# Reading a nanobody interface on an acyl carrier protein

The target is an acyl carrier protein from Cyanophora, and the binder is a nanobody.

Target sequence: MSLSEQAILEQDKNIVSNIVQDILCEQISIEKTELNLDLYIYEDLKIDSLDLVEIIKQIEEKFDIKIDDSKILYMNTLEEFIDFTLQTIYMKHGFEYLQNKQF

Starting nanobody: QVQLVESGGGLVQAGGSLRLSCTASGYTGDFSIMAWYRQAPGKERELVAAITSDGSTYYADSVKGRFTISRDNTKNTVSLQMDSLKPEDTAVYYCNALLMEFRRVPMENFWGQGTQVTVSS

Folding the sequences together gives this model.
């Protein structure tokens, strides 16, 4: 793999991370400075089921994807949540989608 | 060192079938996603089909119902069964394997050399 392809993958993860964190912060009314990738979404942020449904819906609309509920609920940390979102994007839209789209 | 080797391309008449195969060597774990892309002359490369390690699949609208992706994780092999082929399916088909960061494994993206599929009328 070329260095440019690895840089693209890292940039894609950063794009998704920023957007997911923005959605999360808006829904539960916290500051982005309170987040880090190692946080446990359910234990540390105390997100309820209604908040989670809305967060997932906004992510799905933003990236034009369908997130598998049975799998995303198994993700415990914010990083796992972001990585699963990125995987779902790549499955539907392919590797180049995030670089070609304005976010 | 990871290498992806495609096989199964060729010339076929419209309505015919081909089966593409791709084997990844040089990696002992599971790839997060294995996929087939295609590129026709003068066009951008497009995703055709993808499959996760647990068997979830995606197909481009243009191939749904005609193409079937499958994988054998014990051999790190992905296959694309292409039925009811049309001249519009003519392209170089590329195997892709994506290793995504789960639990601190670095993300890596691997491509095969491509195999030509030509569908004549």
């Amino acid at each position: 793999m070329s260095l440019s392809e690895q840089a693209i993958l890292e940039q894609d993860k950063n794009i998704v991370s920023n957007i997911v964190q923005d959605i999360l912060c808006e829904q539960i009314s916290i500051e982005k400075t309170e987040l880090n990738l190692d946080l446990y979404i359910y234990e540390d942020l105390k997100i309820d089921s209604l908040d989670l449904v809305e967060i997932i819906k906004q992510i799905e609309e933003k990236f034009d994807i369908k997130i598998d509920d049975s799998k995303i609920l198994y993700m415990n940390t914010l990083e796992e949540f972001i990585d699963f979102t990125l995987q779902t994007i790549y499955m539907k839209h392919g590797f180049e989608y995030l670089q070609n789209k304005q976010f | 060192q990871v290498q992806l080797v495609e096989s199964g391309g060729g010339l076929v008449q419209a309505g015919g079938s081909l089966r593409l195969s791709c084997t990844a060597s040089g990696y002992t774990g599971d790839f997060s996603i294995m996929a087939w892309y295609r590129q026709a002359p003068g066009k951008e490369r497009e995703l055709v089909a993808a499959i996760t390690s647990d068997g979830s699949t995606y197909y481009a609208d243009s191939v749904k119902g005609r193409f079937t992706i499958s994988r054998d994780n014990t051999k790190n092999t992905v296959s694309l069964q292409m039925d009811s082929l049309k001249p519009e399916d003519t392209a170089v088909y590329y195997c892709n394997a994506l290793l995504m960061e789960f639990r601190r494994v670095p993300m890596e993206n691997f491509w095969g050399q491509g195999t030509q599929v030509t569908v004549s009328s």

Numbering runs sequentially along each chain, not by an antibody scheme. The site covers helical surfaces around target L9, K71 and D83 to H93, plus a loop at G94 to E96. Every structure and outcome here is a model's prediction, untested by experiment.

Each variant makes two swaps in the current lead, which at first is the starting nanobody.

## 1. Positions 51 and 102

Are I51->F and F102->P predicted to loosen the binder's hold?

Result: Yes, greatly, and no reliable pose emerges. In the lead, I51 of CDR2 only grazes target M91, while F102 of CDR3 rests on target M75 and D83. Added bulk at 51 or a backbone constrained by proline could be responsible.

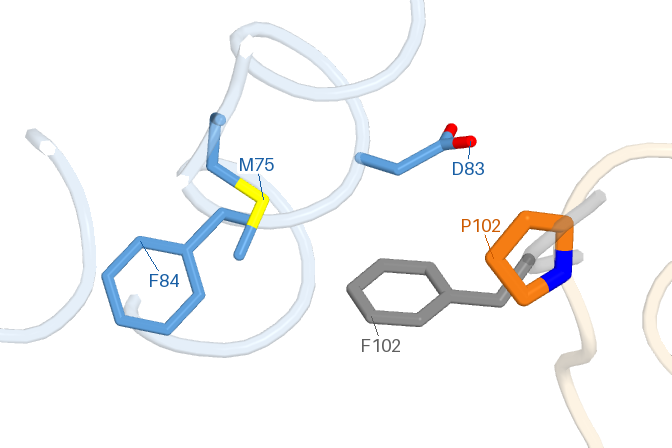
F102->P overlaid on the lead's pose near target M75, D83 and F84, with the old side chain gray, the new one orange and target residues blue. In every panel, a dashed line is a polar contact in that particular model; only those that persist from model to model count as bonds in the text.

## 2. Positions 33 and 56

What affinity change is expected from I33->L with S56->L?

Result: A large predicted decrease, with no dependable pose. I33 in CDR1 lies against target Q87, Y90 and M91, and S56 in CDR2 hydrogen-bonds to target K71. Leucine branches differently from isoleucine and cannot make serine's bond, so either swap may hurt.

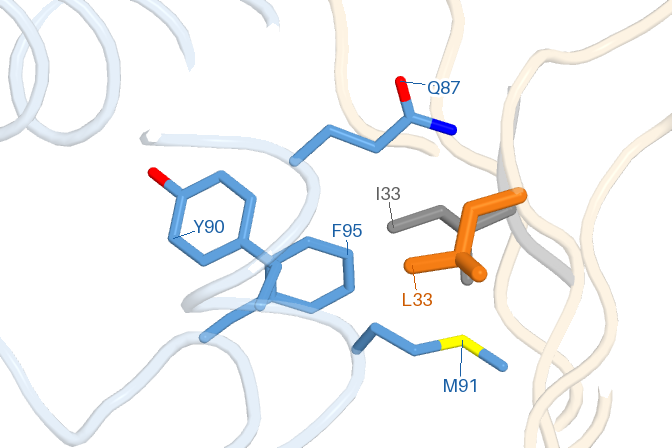
I33->L beside target Q87, Y90, M91 and F95.

## 3. Positions 50 and 109

What do A50->I and N109->F do to the modelled strength of the complex?

Result: They weaken it sharply, leaving the pose uncertain. A50 in CDR2 touches target M91, and N109 in CDR3 touches target F95. Both replacements are larger and may crowd these nonpolar partners.

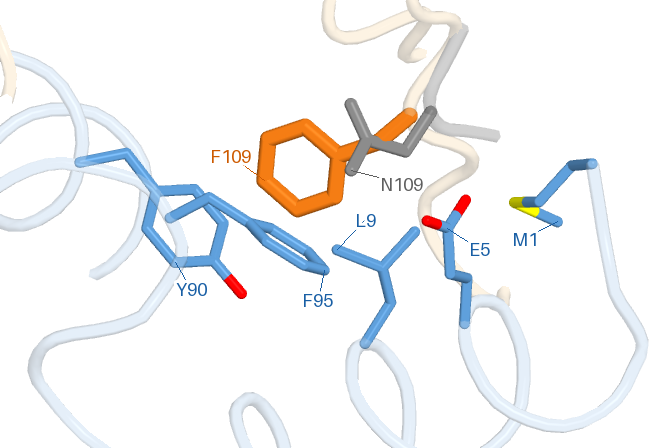
N109->F overlaid on the lead's pose near target E5, L9, Y90 and F95.

## 4. Positions 56 and 109

Suppose we introduce S56->D and N109->V. Is binding predicted to drop?

Result: No, it is predicted to rise. D56 turns the hydrogen bond with target K71 into a salt bridge, though it sits near the like charge of target D68. V109 keeps target F95 and adds E5, plausibly because a compact nonpolar side chain suits that ring. Binder W111 also gains target F95, and binder F102 and R103 reach target E80, while binder L98 leaves target L9. This variant becomes the current lead.

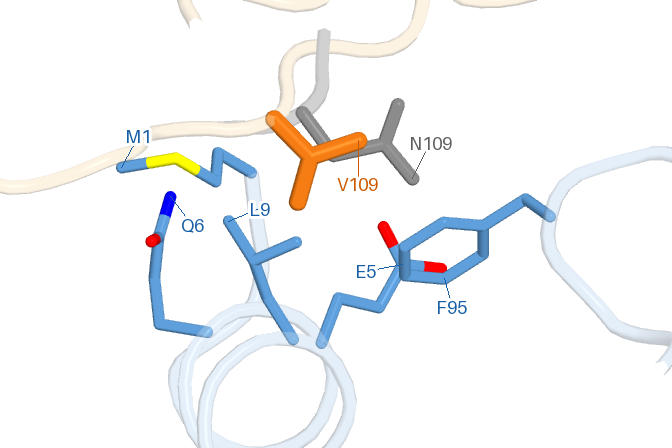
N109->V beside target E5, L9 and F95.

## 5. Positions 50 and 52

Would A50->P and T52->S strengthen the predicted grip?

Result: Yes, modelled binding strengthens. Both CDR2 positions touch target M91 before and after. Binder Y58 even loses its hydrogen bond to the target K92 backbone, and binder F102 and R103 lose target F84 and E80 respectively. The contacts do not explain the gain, though proline might steady the backbone. Both swaps join the current lead.

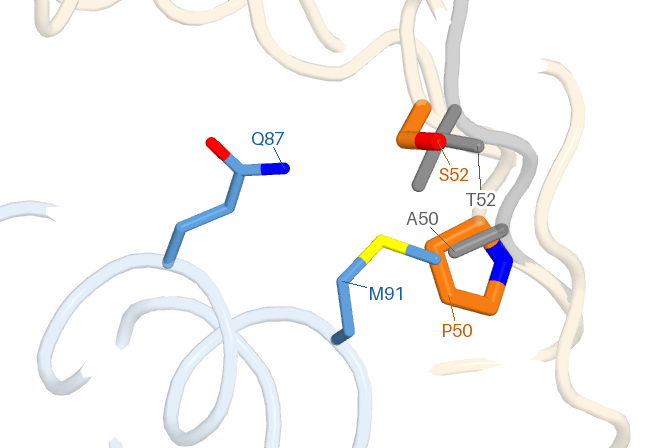
A50->P and T52->S beside target Q87 and M91.

## 6. Positions 50 and 107

Is the variant with P50->A and M107->V worth making for tighter binding?

Result: No, it is predicted to bind far worse. A50 still touches target M91. In CDR3, M107 spans target L9 and K13, whereas the shorter valine keeps L9, loses K13 and gains a backbone hydrogen bond to target Q6. Losing proline's rigidity, methionine's reach or both may account for the fall.

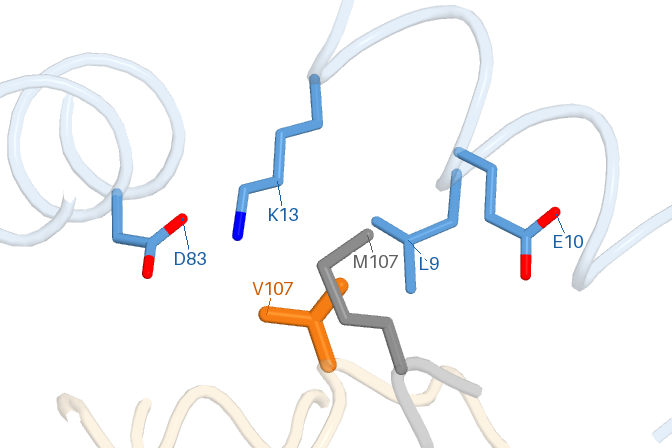
M107->V beside target L9, E10 and K13.

## 7. Positions 58 and 103

Do Y58->V and R103->A reduce the predicted hold?

Result: No, the modelled hold is about the same, and the lead stays. In CDR2, V58 only brushes target M91, where tyrosine sat firmly. In CDR3, A103 settles against target E79, which arginine hardly reached, and binder F102 regains target F84. Neither large side chain seems essential here.

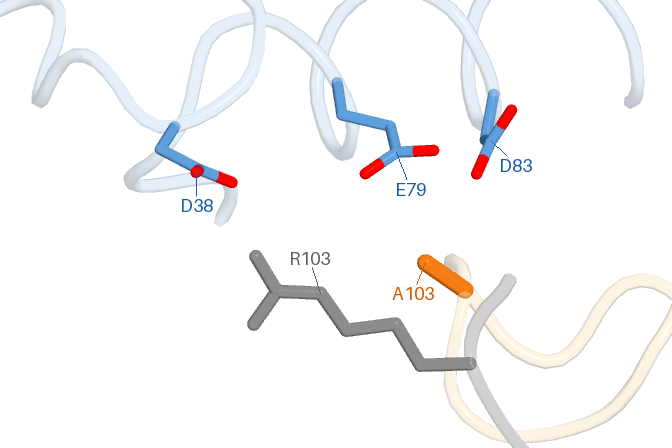
R103->A near target D38, E79 and D83.

## 8. Positions 33 and 58

How is affinity expected to change with I33->W and Y58->S?

Result: It is predicted to fall steeply, and no convincing pose is found. Binder I33 meets target Q87 and M91, and binder Y58 also meets that methionine. Since 58 has just tolerated a smaller residue, the bulky tryptophan is the likelier culprit.

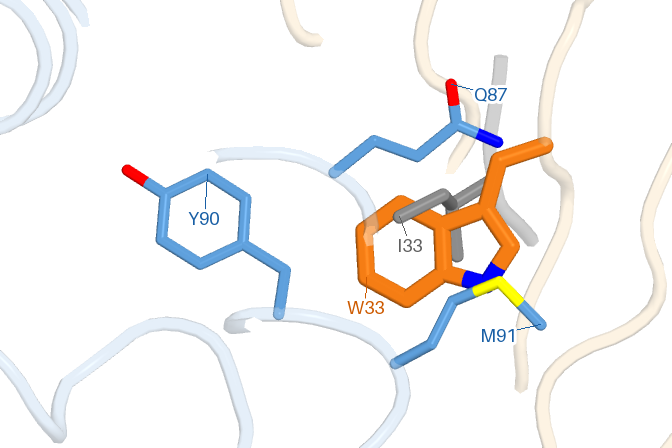
I33->W beside target Q87, Y90 and M91.

## 9. Positions 33 and 98

What effect do I33->N and L98->P have on the computed strength of the complex?

Result: They weaken it greatly, with no trustworthy pose. Asparagine puts a polar group where I33 meets target Q87 and M91. Proline removes the CDR3 leucine lying on target Y90 and F95 and may distort the loop's base. Either could spoil this largely nonpolar patch.

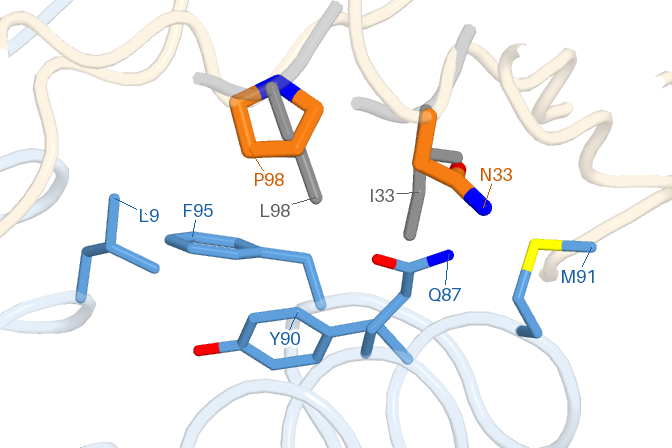
I33->N and L98->P overlaid on the lead's pose near target Q87, Y90, M91 and F95.

## 10. Positions 100 and 102

Assume M100->I and F102->L are made. Does predicted binding drop?

Result: No, it is predicted to stay level. I100 in CDR3 keeps methionine's contacts with target Q87 and Y90 but gives up L86. L102 skims target E80 and D83, much as phenylalanine skimmed D83. Both positions seem to accept other nonpolar shapes, but neither swap is kept.

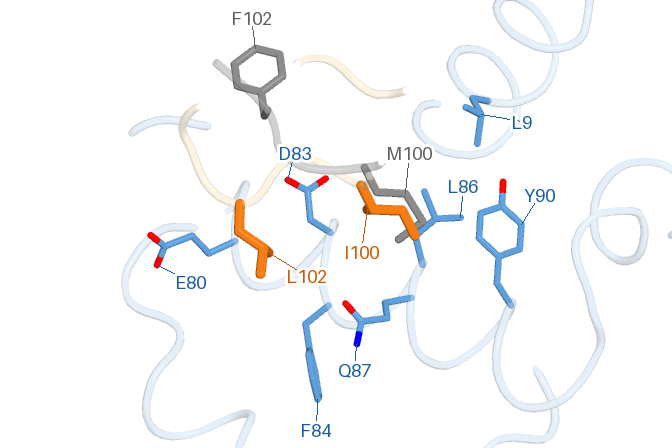
M100->I and F102->L near target D83, L86, Q87 and Y90.

## 11. Positions 56 and 109

Would D56->S and V109->T tighten the modelled grip?

Result: No, predicted binding stays roughly where it is, and so does the lead. S56 returns to a hydrogen bond with target K71, giving up the salt bridge but escaping target D68's repulsion. T109, shaped much like valine, keeps target E5 and F95 and adds M1 and L9. This hints that shape at 109 matters more than charge at 56.

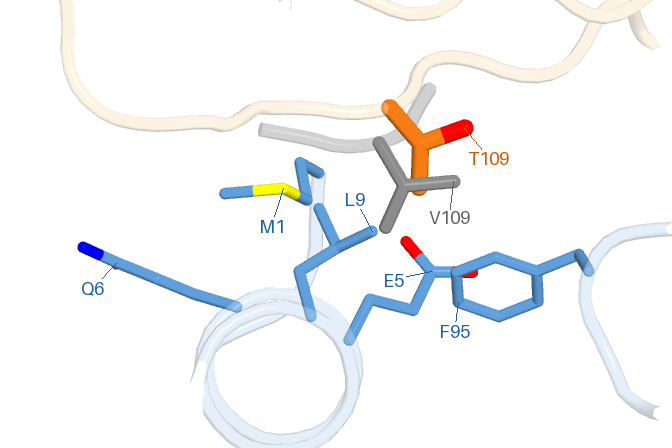
V109->T beside target M1, E5, L9 and F95.

## 12. Positions 51 and 102

If we want tighter binding, are I51->L and F102->V worth synthesizing?

Result: Probably not, as predicted binding looks unchanged. L51 is as marginal to target M91 as isoleucine is. V102 sits closer against target E80 and D83, perhaps to little effect because acidic residues offer scant nonpolar surface. The lead remains.

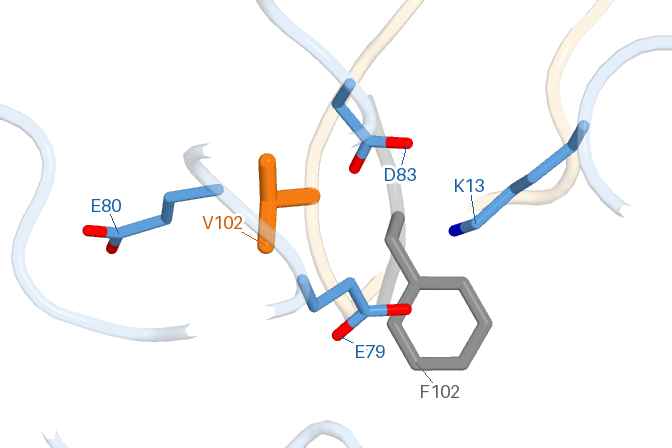
F102->V near target E79, E80 and D83.

## 13. Positions 56 and 108

Should we expect D56->E and E108->F to weaken the hold?

Result: No, the predicted hold is essentially unaffected. The longer E56 keeps the salt bridge to target K71, clears D68 and reaches M91. In CDR3, glutamate at 108 leans on target Q6, whereas phenylalanine merely grazes Q6 and L9. Small gains and losses may cancel, and neither swap is adopted.

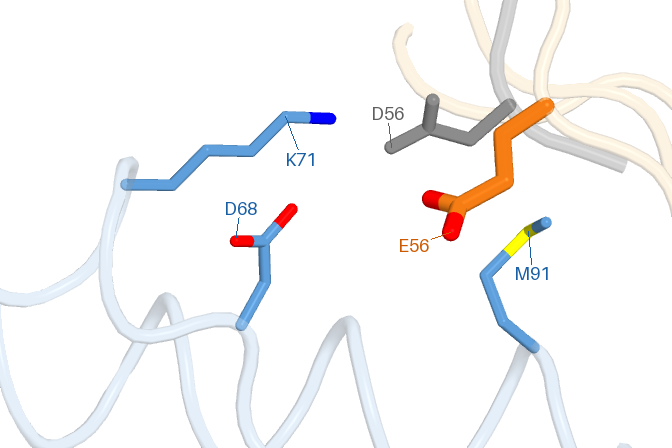
D56->E beside target D68, K71 and M91.

## 14. Positions 50 and 103

What is the expected affinity change for P50->K with R103->Q?

Result: A large predicted decrease, without a reliable pose. Binder R103 scarcely reaches target E79 and has already tolerated alanine. Suspicion therefore falls on lysine, which puts a long, charged chain where proline nestles against target M91.

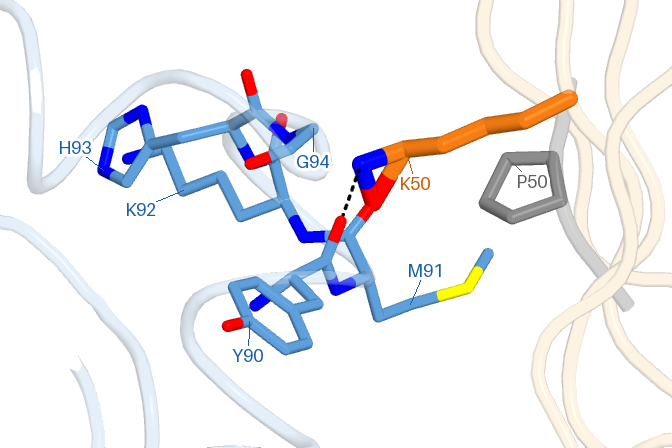
P50->K beside target Y90, M91 and K92.

## 15. Positions 54 and 107

What do D54->E and M107->V do to the predicted strength of the complex?

Result: They weaken it. E54 in CDR2 preserves aspartate's salt bridge to target K71, while V107 again keeps target L9 and loses K13. Framework Y37 also stops resting on target G94. Both variants carrying V107 do worse, which suggests valine is too short, though it is never tested alone.

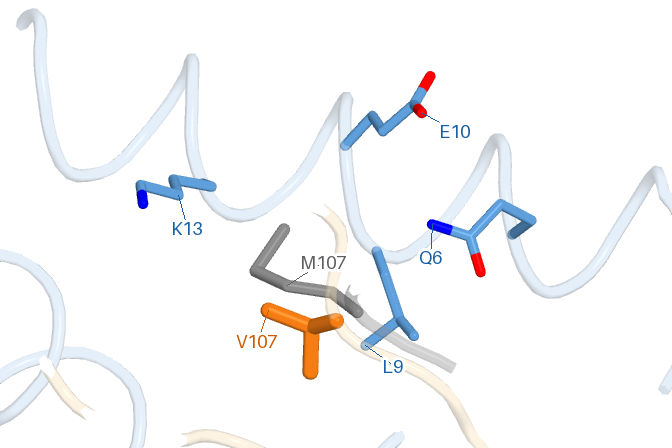
M107->V beside target Q6, L9 and K13.

## 16. Positions 107 and 108

Suppose M107->L and E108->D go in. Is binding predicted to fall?

Result: No, it is predicted to hold steady. L107 keeps target L9, trades K13 for E10 and makes a backbone hydrogen bond to Q6. D108 only brushes target Q6 and L9. Binder E101 now forms a salt bridge with target K13, albeit near the like charge of E79. That bridge or leucine's greater reach than valine may compensate. The lead is unchanged.

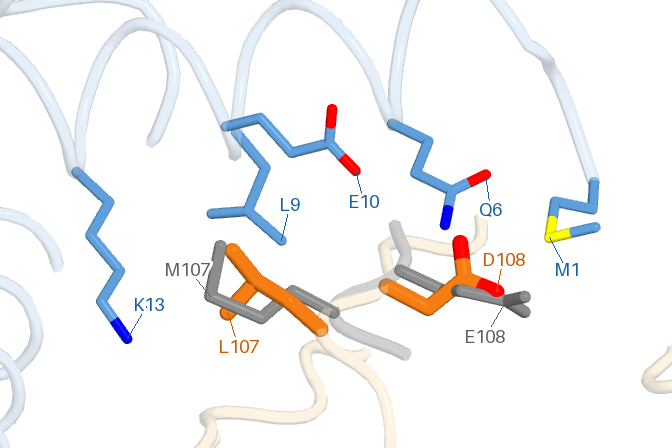
M107->L and E108->D near target Q6, L9, E10 and K13.

## 17. Positions 99 and 102

Would L99->P and F102->L strengthen the computed grip?

Result: No, the predicted grip weakens. Binder residue 99 has no lasting target contact either way, and L102 only skims target L9, K13, D83 and L86. Yet binder M100 loses target Q87 and Y90, and binder V109 loses target E5. Since L102 is tolerated in variant 10, proline probably reshapes CDR3.

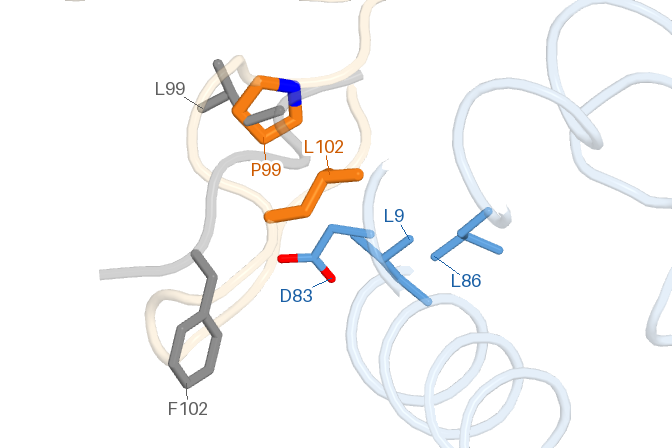
L99->P and F102->L near target L9, D83 and L86, with the lead overlaid on the variant's pose.

## 18. Positions 33 and 50

Is the variant with I33->Y and P50->R worth making for a tighter complex?

Result: No, it is predicted to bind much worse, and its pose is unresolved. Binder I33 and P50 both touch target M91. An aromatic ring and a long, charged chain probably overfill that space.

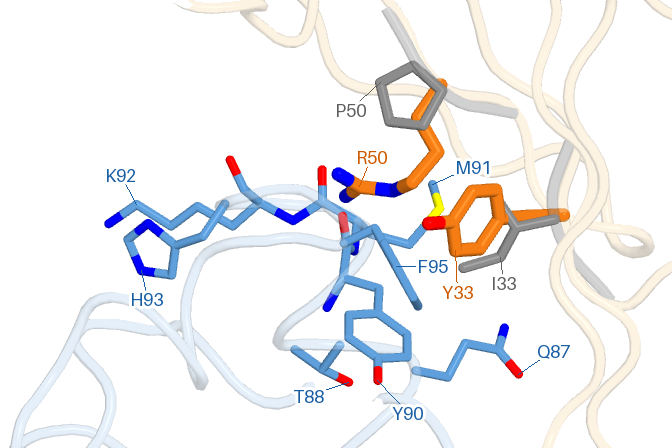
I33->Y and P50->R overlaid on the lead's pose near target Q87, Y90, M91 and K92.

## 19. Positions 58 and 100

Are Y58->N and M100->L predicted to reduce the hold?

Result: No, the modelled hold becomes firmer. N58 exchanges tyrosine's packing on target M91 for a hydrogen bond to that residue's backbone. L100 keeps target Q87 and Y90 and releases L86. Isoleucine makes the same contacts in variant 10 without benefit, which points tentatively to the new hydrogen bond. This variant becomes the current lead.

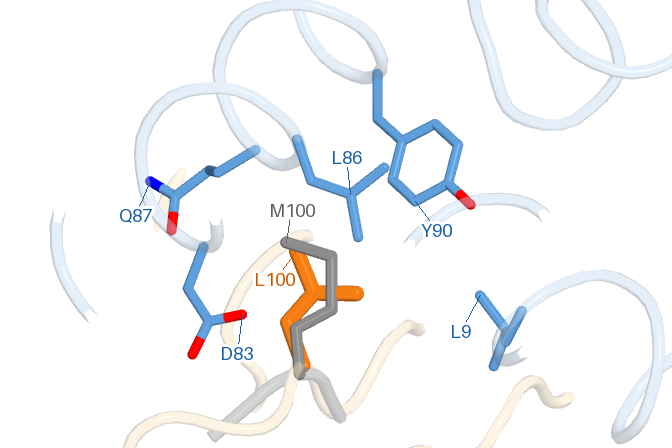
M100->L near target L86, Q87 and Y90.

## What this target wants

Variant 19 is the best design overall. It carries A50->P, T52->S, S56->D, Y58->N, M100->L and N109->V, has a confidently modelled interface, and is predicted to bind far better than the start.

Final nanobody: QVQLVESGGGLVQAGGSLRLSCTASGYTGDFSIMAWYRQAPGKERELVAPISSDGDTNYADSVKGRFTISRDNTKNTVSLQMDSLKPEDTAVYYCNALLLEFRRVPMEVFWGQGTQVTVSS

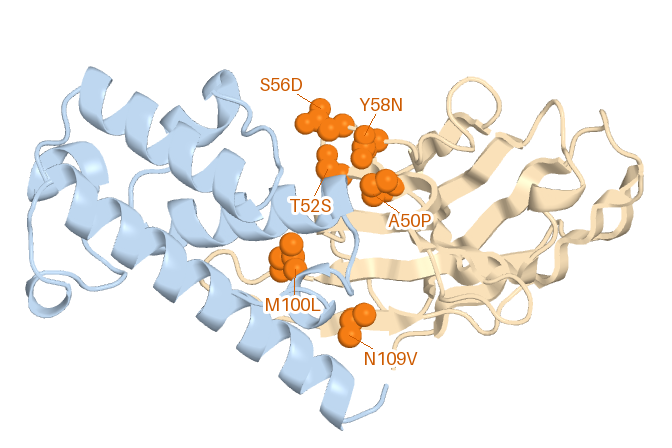
The final complex, with the target pale blue, the binder pale orange and side chains that differ from the start as orange spheres.

Because swaps come in pairs, preferences at single positions are inferences. Around target M91, the predictions favor a compact fit from binder I33, P50 and S52, with N58 bonding to the target backbone. Target Y90 and F95 suit medium nonpolar side chains at binder 98 and 100 and a small branched one at 109. Target L9 appears to prefer methionine or leucine at binder 107.

Polar contacts surround this core. Acidic binder residues 54 and 56 pair with target K71, although serine can serve at 56. Framework Y37, R45, L47 and W111, never varied, hold target G94 to E96 and E5. Binder R103 ends up bridging target D38 and E80, but earlier variants suggest that 103, like 102 and 108, has some latitude.

The predictions argue against replacing binder I33, putting bulky or charged residues at 50, shortening 107 to valine, or adding proline to CDR3 at 98, 99 or 102.